Q: How can a small helical binder cover a surface that mixes exposed hydrophobic side chains with charged ones?

A: It has to bury the greasy parts while leaving charges with partners or with water. Here the surface spans helices, strands and loops of a Tyr recombinase domain-containing protein from Pseudomonadota. All structures and binding effects discussed are computed, not measured.

Q: These are the sequences.

Target: MLCPAVDTYVRRLSQTRSWYRIERRKSYIKPHELANWYSAVNNLENHILRDYLLLIIFTGLRRQEAATLKWQQVDLEGKTIHILQTKNHETHTLPLSDFLCDLLIARKENRINDYVFPGTGAAGHIIEPRKQMAQVTKATGIEFTVHDLRRTFITIAESLDIPAYALKRLMNHKMTNDVTAGYIIVDVERLRKPMQLITNYILKCVGVVKSADVIEIQPMEKV

Starting minibinder: DEEALREVQRILNEFSPAQVKRIIRTLRFMLKYHPGNPALQRFYRLIARLAEKNPQLREWLAE

Computed backbone of the complex, before any changes:
Amino acid sequence: MLCPAVDTYVRRLSQTRSWYRIERRKSYIKPHELANWYSAVNNLENHILRDYLLLIIFTGLRRQEAATLKWQQVDLEGKTIHILQTKNHETHTLPLSDFLCDLLIARKENRINDYVFPGTGAAGHIIEPRKQMAQVTKATGIEFTVHDLRRTFITIAESLDIPAYALKRLMNHKMTNDVTAGYIIVDVERLRKPMQLITNYILKCVGVVKSADVIEIQPMEKV
Amino acid sequence: DEEALREVQRILNEFSPAQVKRIIRTLRFMLKYHPGNPALQRFYRLIARLAEKNPQLREWLAE
């Protein structure tokens, strides 16, 4: 015989677990689909939306992190962006690939407000226009959400044998209580090569760069 | 404290001058957002002490 308190507790757990259980296998854009997707995105007349989608797939940033990105968070000379975690007042630093440096330089030349991806509404930043997002799906037959772009980045990084700790640093950026923040700064510079490798793979898939294998460091020939 | 200086110098020696410049720039940027962070402040002070004997570090810290 269950008491009322136990029954209420079980109901609350079921509701919470129902939300958690609904999180199922997530869709992502497969490598063979990337060329068509990229072409359709690149043809968008809304260049703010184009560059927003490109920034997410090439960084793995969360939707809101990218949408609210401000120019004060972008350091083009240092080739970094600084993701602000307002809840914990933590900052996560992400290295920029060469592709994204060029994208952001071009955007800065045409900036109209403090947001990297400006919008016309009260928020001041981009609000994802569903009609224009659907235009990409209609042109390609590829259904995707903005979150799927982050999943695509992660899936590609895992396929490239990027060390799990490096991927965690690129995606999470959260410091533990025992992490020395000074070494985290140095690790940003170490993460630049992994970020560029992921970027190069995506660019190869979309046909922007010629097919290039992983660069191997050749041992020095013995004398 | 001398061990910490040698360790920071050893770490910086992994990198080219351009990379070291970016590391210092990132340190200053993160201190802007977290000015009270003890680990960032300590790393800055160790870099500043190395800069006493390294004019290039001194220049980059002043930027």

Where do they meet?

A: The binder's second helix runs from the target's E189 and I185 across to D75 and H82, flanked by the first and third helices. Positions up to 63 refer to the binder, and higher ones to the target. Each round mutates the parent sequence, the best design so far.

Q: What happens in round 1, with E14M, F15M and I23V?

A: The modelled interface deteriorates sharply. The first-helix salt bridge from E14 to the target's R190 disappears, and M15 lacks the phenylalanine's contact with that arginine. V23 adds I185, but the loosened hold on R190 probably matters more.

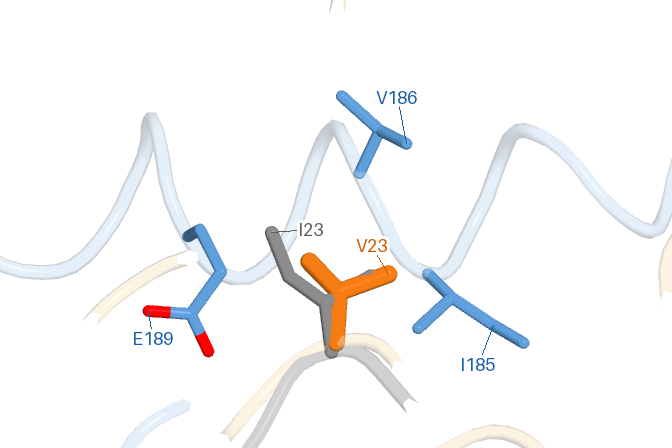
I23V near I185, V186 and E189, with the old side chain gray, the new one orange and target residues blue. These views use one predicted model apiece and draw its polar contacts as dashes; the text follows the consensus of the predictions, so the two can differ.

Q: Round 2 brings F15R, K21R, R22Y and R25F. What follows?

A: A large deterioration, with no reliable placement of the binder. Neutral rings cannot reproduce the salt bridges from R22 to the target's E189 and from R25 to D75 and E77, though the blame cannot be divided among the mutations.

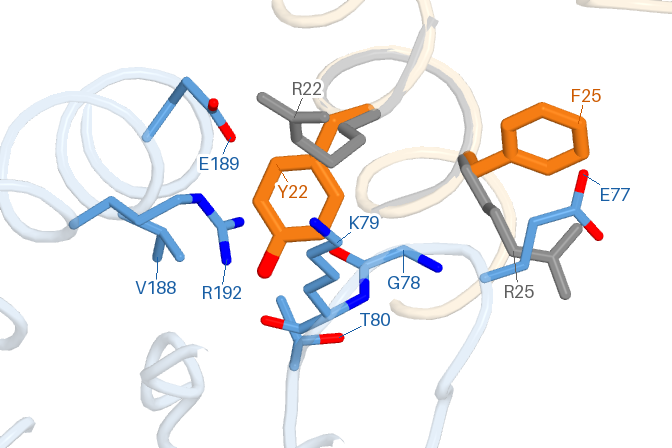
R22Y and R25F overlaid on the parent's pose, near E77, E189 and R192.

Q: And Y33L in round 3?

A: The modelled interface improves, and this becomes the parent sequence. At the end of the second helix, tyrosine hydrogen-bonds to the target's Q72 backbone and touches L84. Leucine instead rests against H82, while the binder's F29 gains V74. The smaller side chain may let the helix settle better.

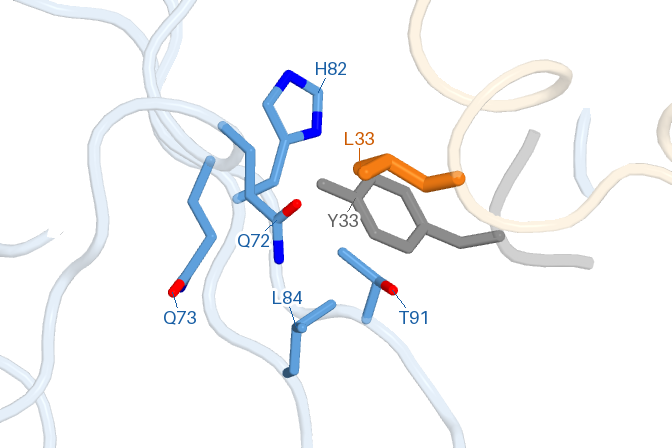
Y33L beside Q72, H82 and L84.

Q: What does K21R do in round 4?

A: The modelled interface is essentially unchanged, so the parent stays. Although K21 pairs with the target's E77 in the starting design, neither residue makes a lasting contact in this background.

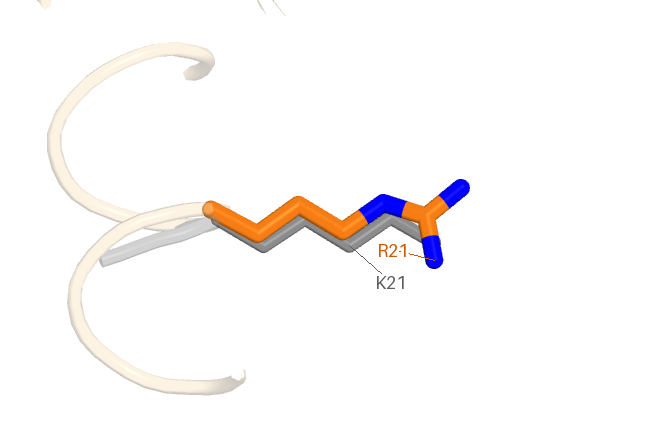
K21R, with no target residue close enough to draw.

Q: Round 5 tries R22W. How does it fare?

A: The modelled interface deteriorates. Tryptophan lies against the target's E77, G78 and E189 but cannot form arginine's salt bridge to E189. That pairing seems worth having, even near the positive R192.

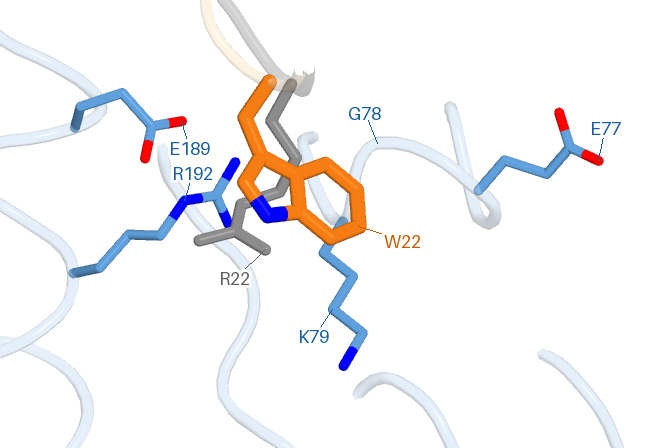
R22W among E77, G78, E189 and R192.

Q: What about A4M, R22S, F29W and A39N in round 6?

A: Together they make the modelled interface deteriorate badly. S22 trades the salt bridge for hydrogen bonds to the target's E189 and R192, and W29 bonds to the Q72 backbone but loses Q73 and V74. N39 only grazes A181, and M4 stays clear. New hydrogen bonds apparently fail to repay the losses.

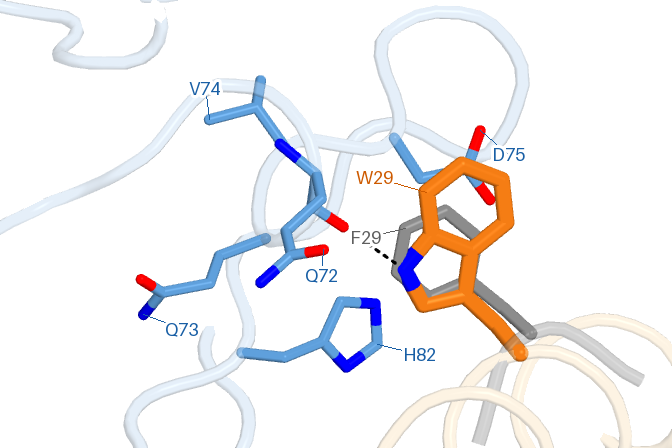
F29W beside Q72, Q73, V74, D75 and H82.

Q: Round 7 combines I11M, H34V and R42E. What is the result?

A: The modelled interface improves, and all three enter the parent sequence. M11 keeps isoleucine's contacts with the target's Y183 and V186. In the loop, V34 gives up a hydrogen bond to T91 and nestles against H89 and T91, while the binder's N37 bonds to the H89 backbone. E42 has no stable partner. The loop's new fit is a plausible cause, but no mutation is isolated.

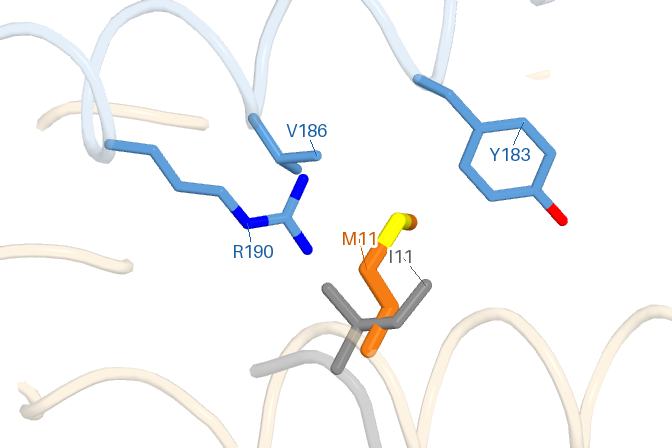
I11M near Y183, V186 and R190.

Q: What does F29W do alone, in round 8?

A: It makes the modelled interface deteriorate. Tryptophan again bonds to the target's Q72 backbone and loses Q73, and the binder's V34 and N37 let go of H89. The larger ring may displace the neighbouring loop.

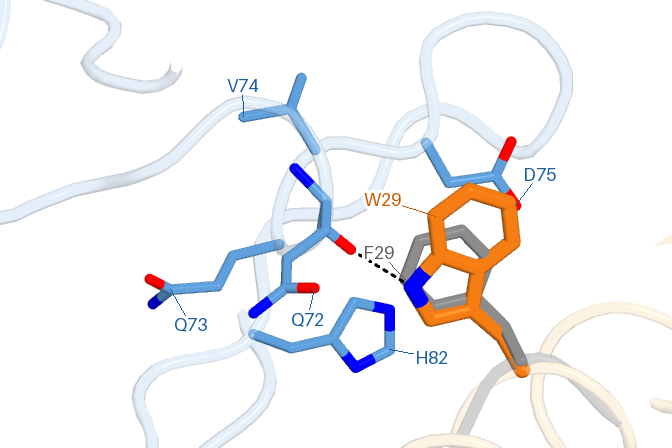
F29W against Q72, V74, D75 and H82.

Q: How do T26D, F29M, L40I and F43Y fare in round 9?

A: The modelled interface deteriorates. D26 swaps contact with the target's I185 for a likely repulsive spot near D75 and E189. M29 retains only H82, and I40 slips off A181 and I185. A new bond from Y43, in the third helix, to the G182 backbone does not rescue the set.

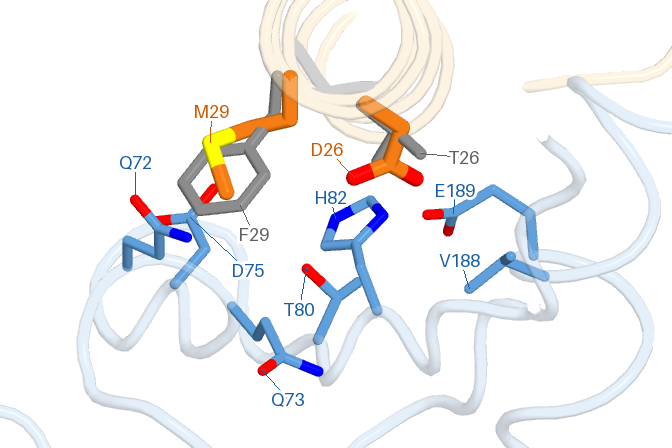
F29M and T26D near D75, H82 and E189.

Q: And T26A, F29R and F43Y in round 10?

A: Here the modelled interface deteriorates too. R29 forms a salt bridge with the target's D75 and bonds to the Q72 and V74 backbones, Y43 adds V186, and A26 hardly reaches I185. Polar gains may not replace close nonpolar packing.

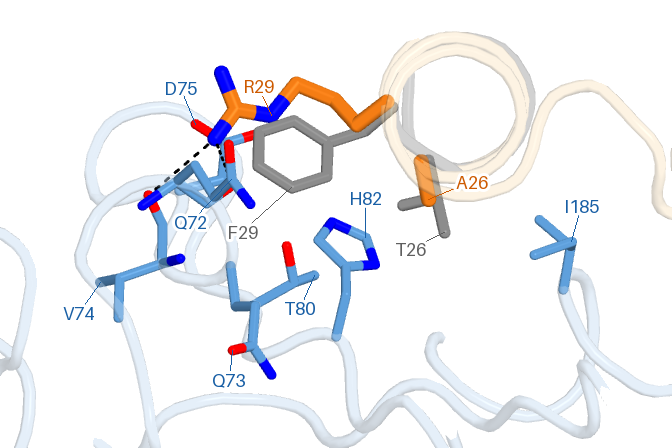
F29R and T26A near Q72, V74, D75 and I185.

Q: What comes of R22F, L27P and M30A in round 11?

A: The modelled interface deteriorates severely, leaving no trustworthy binding arrangement. The mutations remove the charge facing the target's E189 and alter side chains that cover I185. Proline, lacking a backbone NH, probably also disrupts the second helix.

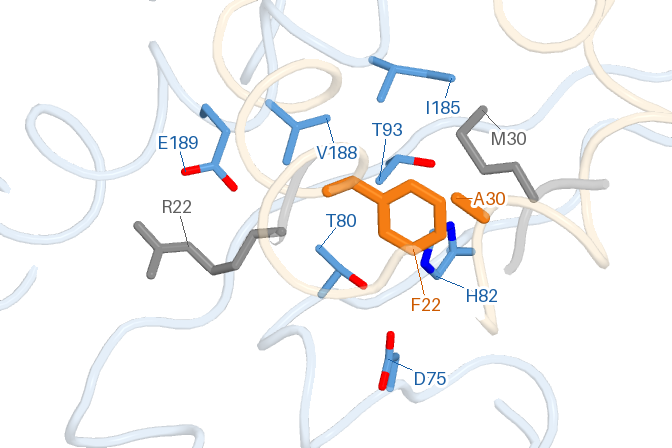
R22F and M30A overlaid on the parent's pose, near H82, I185 and E189.

Q: What about S16D in round 12?

A: The modelled interface holds level, and the mutation is not kept. Neither serine nor aspartate at this loop position engages the target consistently.

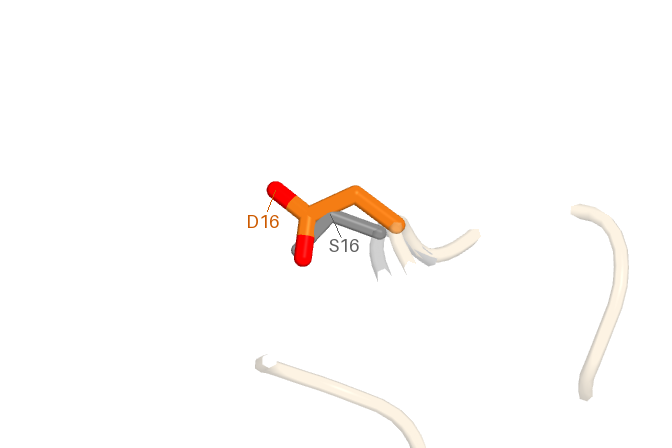
S16D, with no target residue within drawing range.

Q: And A4G in round 13?

A: Again the modelled interface is about the same, and the parent stands. This first-helix position has no regular target contact before or after.

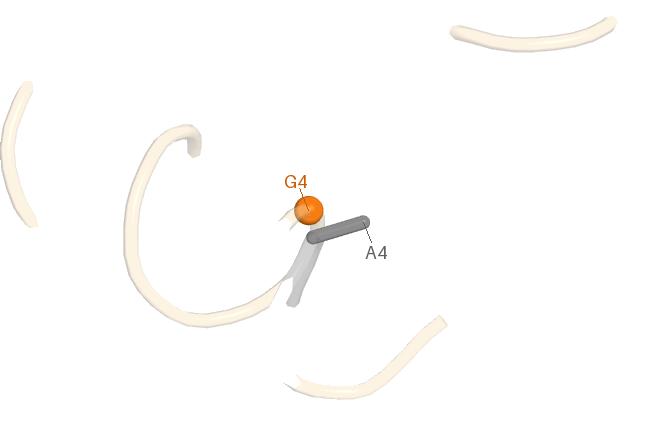
A4G, with no target residue nearby to show.

Q: Round 14 makes E7Y, T26L and L27I. What happens?

A: The modelled interface deteriorates. Y7 loses glutamate's hydrogen bond to the target's Y183, and I27 draws back from I185. L26 keeps I185 and adds V188, so the larger leucine is not necessarily at fault.

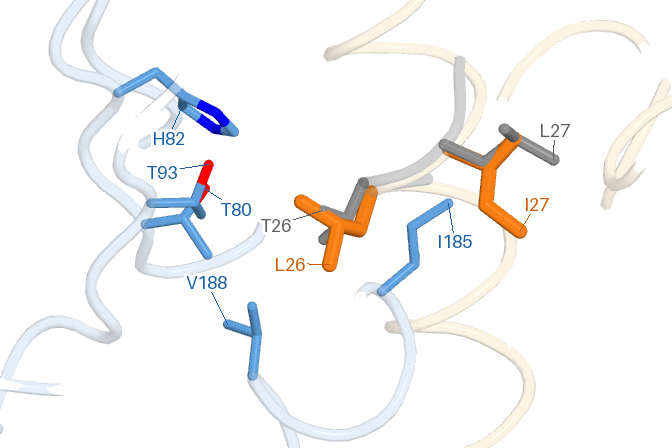
T26L and L27I near I185 and V188.

Q: How do F15W, R22D, F29H and M30N fare in round 15?

A: The deterioration is large, and the model finds no dependable complex. D22 would set a negative charge against the target's E189, while the other mutations alter hydrophobic contacts along the site. Any could contribute.

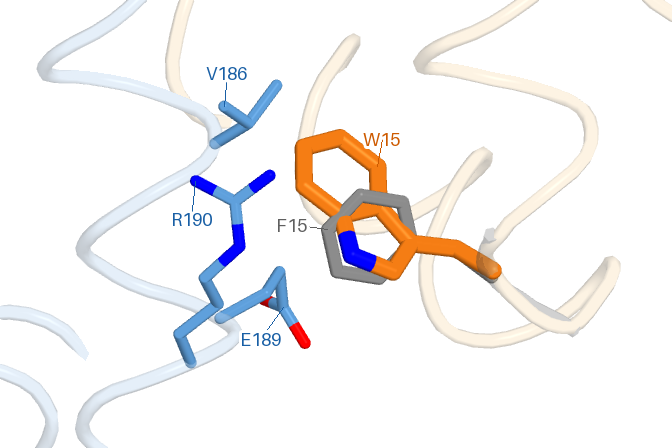
F15W overlaid on the parent's pose, near V186, E189 and R190.

Q: What do V8T, Q19E, M30S and A39G do in round 16?

A: The modelled interface improves, and the parent sequence takes all four. The contacts explain this poorly: T8 is away from the target, E19 sits near the like-charged E189, and S30 and G39 only brush I185 and A181, which their predecessors covered. However, the binder's F29 gains Q72, and L33 gains Q72 and T91, so smaller side chains may let that end sit closer.

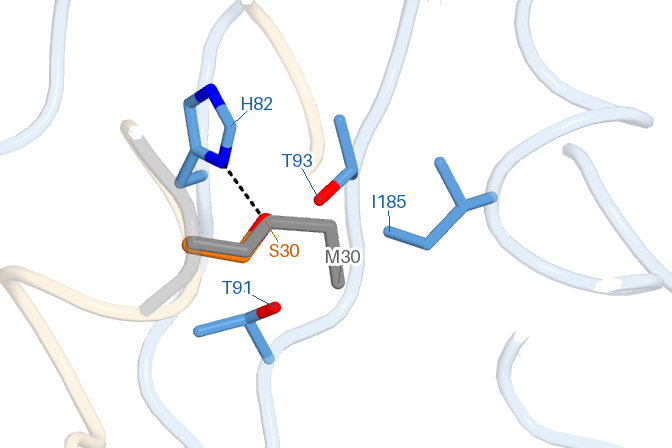
M30S near H82, T91, T93 and I185.

Q: And F15Y, E19Y and F29K in round 17?

A: The modelled interface deteriorates. The binder shifts: Y15 loses the target's V186 and E189, and the E14 salt bridge to R190 breaks. Y19 bonds to D187 and K29 to the Q72 backbone, but lysine gives up most of phenylalanine's packing, which plausibly loosens the fit.

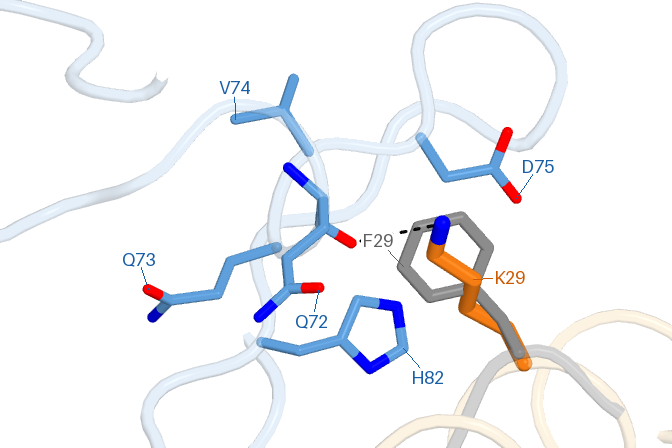
F29K beside Q72, D75 and H82.

Q: Which design is best overall?

A: The one from round 16, carrying V8T, I11M, Q19E, M30S, Y33L, H34V, A39G and R42E. Its modelled interface is confidently predicted and far better than the start's.

Final sequence: DEEALRETQRMLNEFSPAEVKRIIRTLRFSLKLVPGNPGLQEFYRLIARLAEKNPQLREWLAE

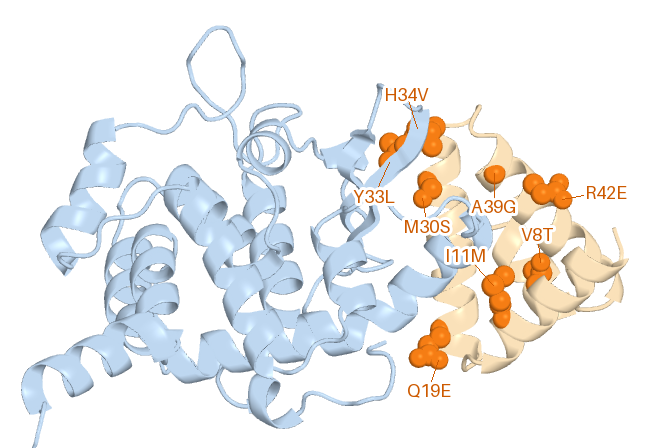
The final complex, with the target pale blue, the binder pale orange and side chains that differ from the start as orange spheres.

Q: What does this target want from a binder?

A: The predictions favor phenylalanine at 29, spread over the target's Q72 to D75 and H82, and leucine over tyrosine at 33. Valine at 34 fits against H89 to T91, with N37 bonding to the H89 backbone. The target's Y183, I185 and V186 are covered by largely nonpolar side chains, namely M11, F15, I23, T26, L40 and F43. Around them, the favored charges are R22 against E189, R25 against D75 and E77, and E14 against R190. Support is firmest at 22, 29 and 33, where single mutations change the outcome.

The predictions argue against removing the positive charge at 22 or enlarging 29 to tryptophan. Less directly, they discourage polar residues at 29, replacing F15, aspartate at 26 and proline within the second helix. An added hydrogen bond that costs packing or a salt bridge is generally not expected to help.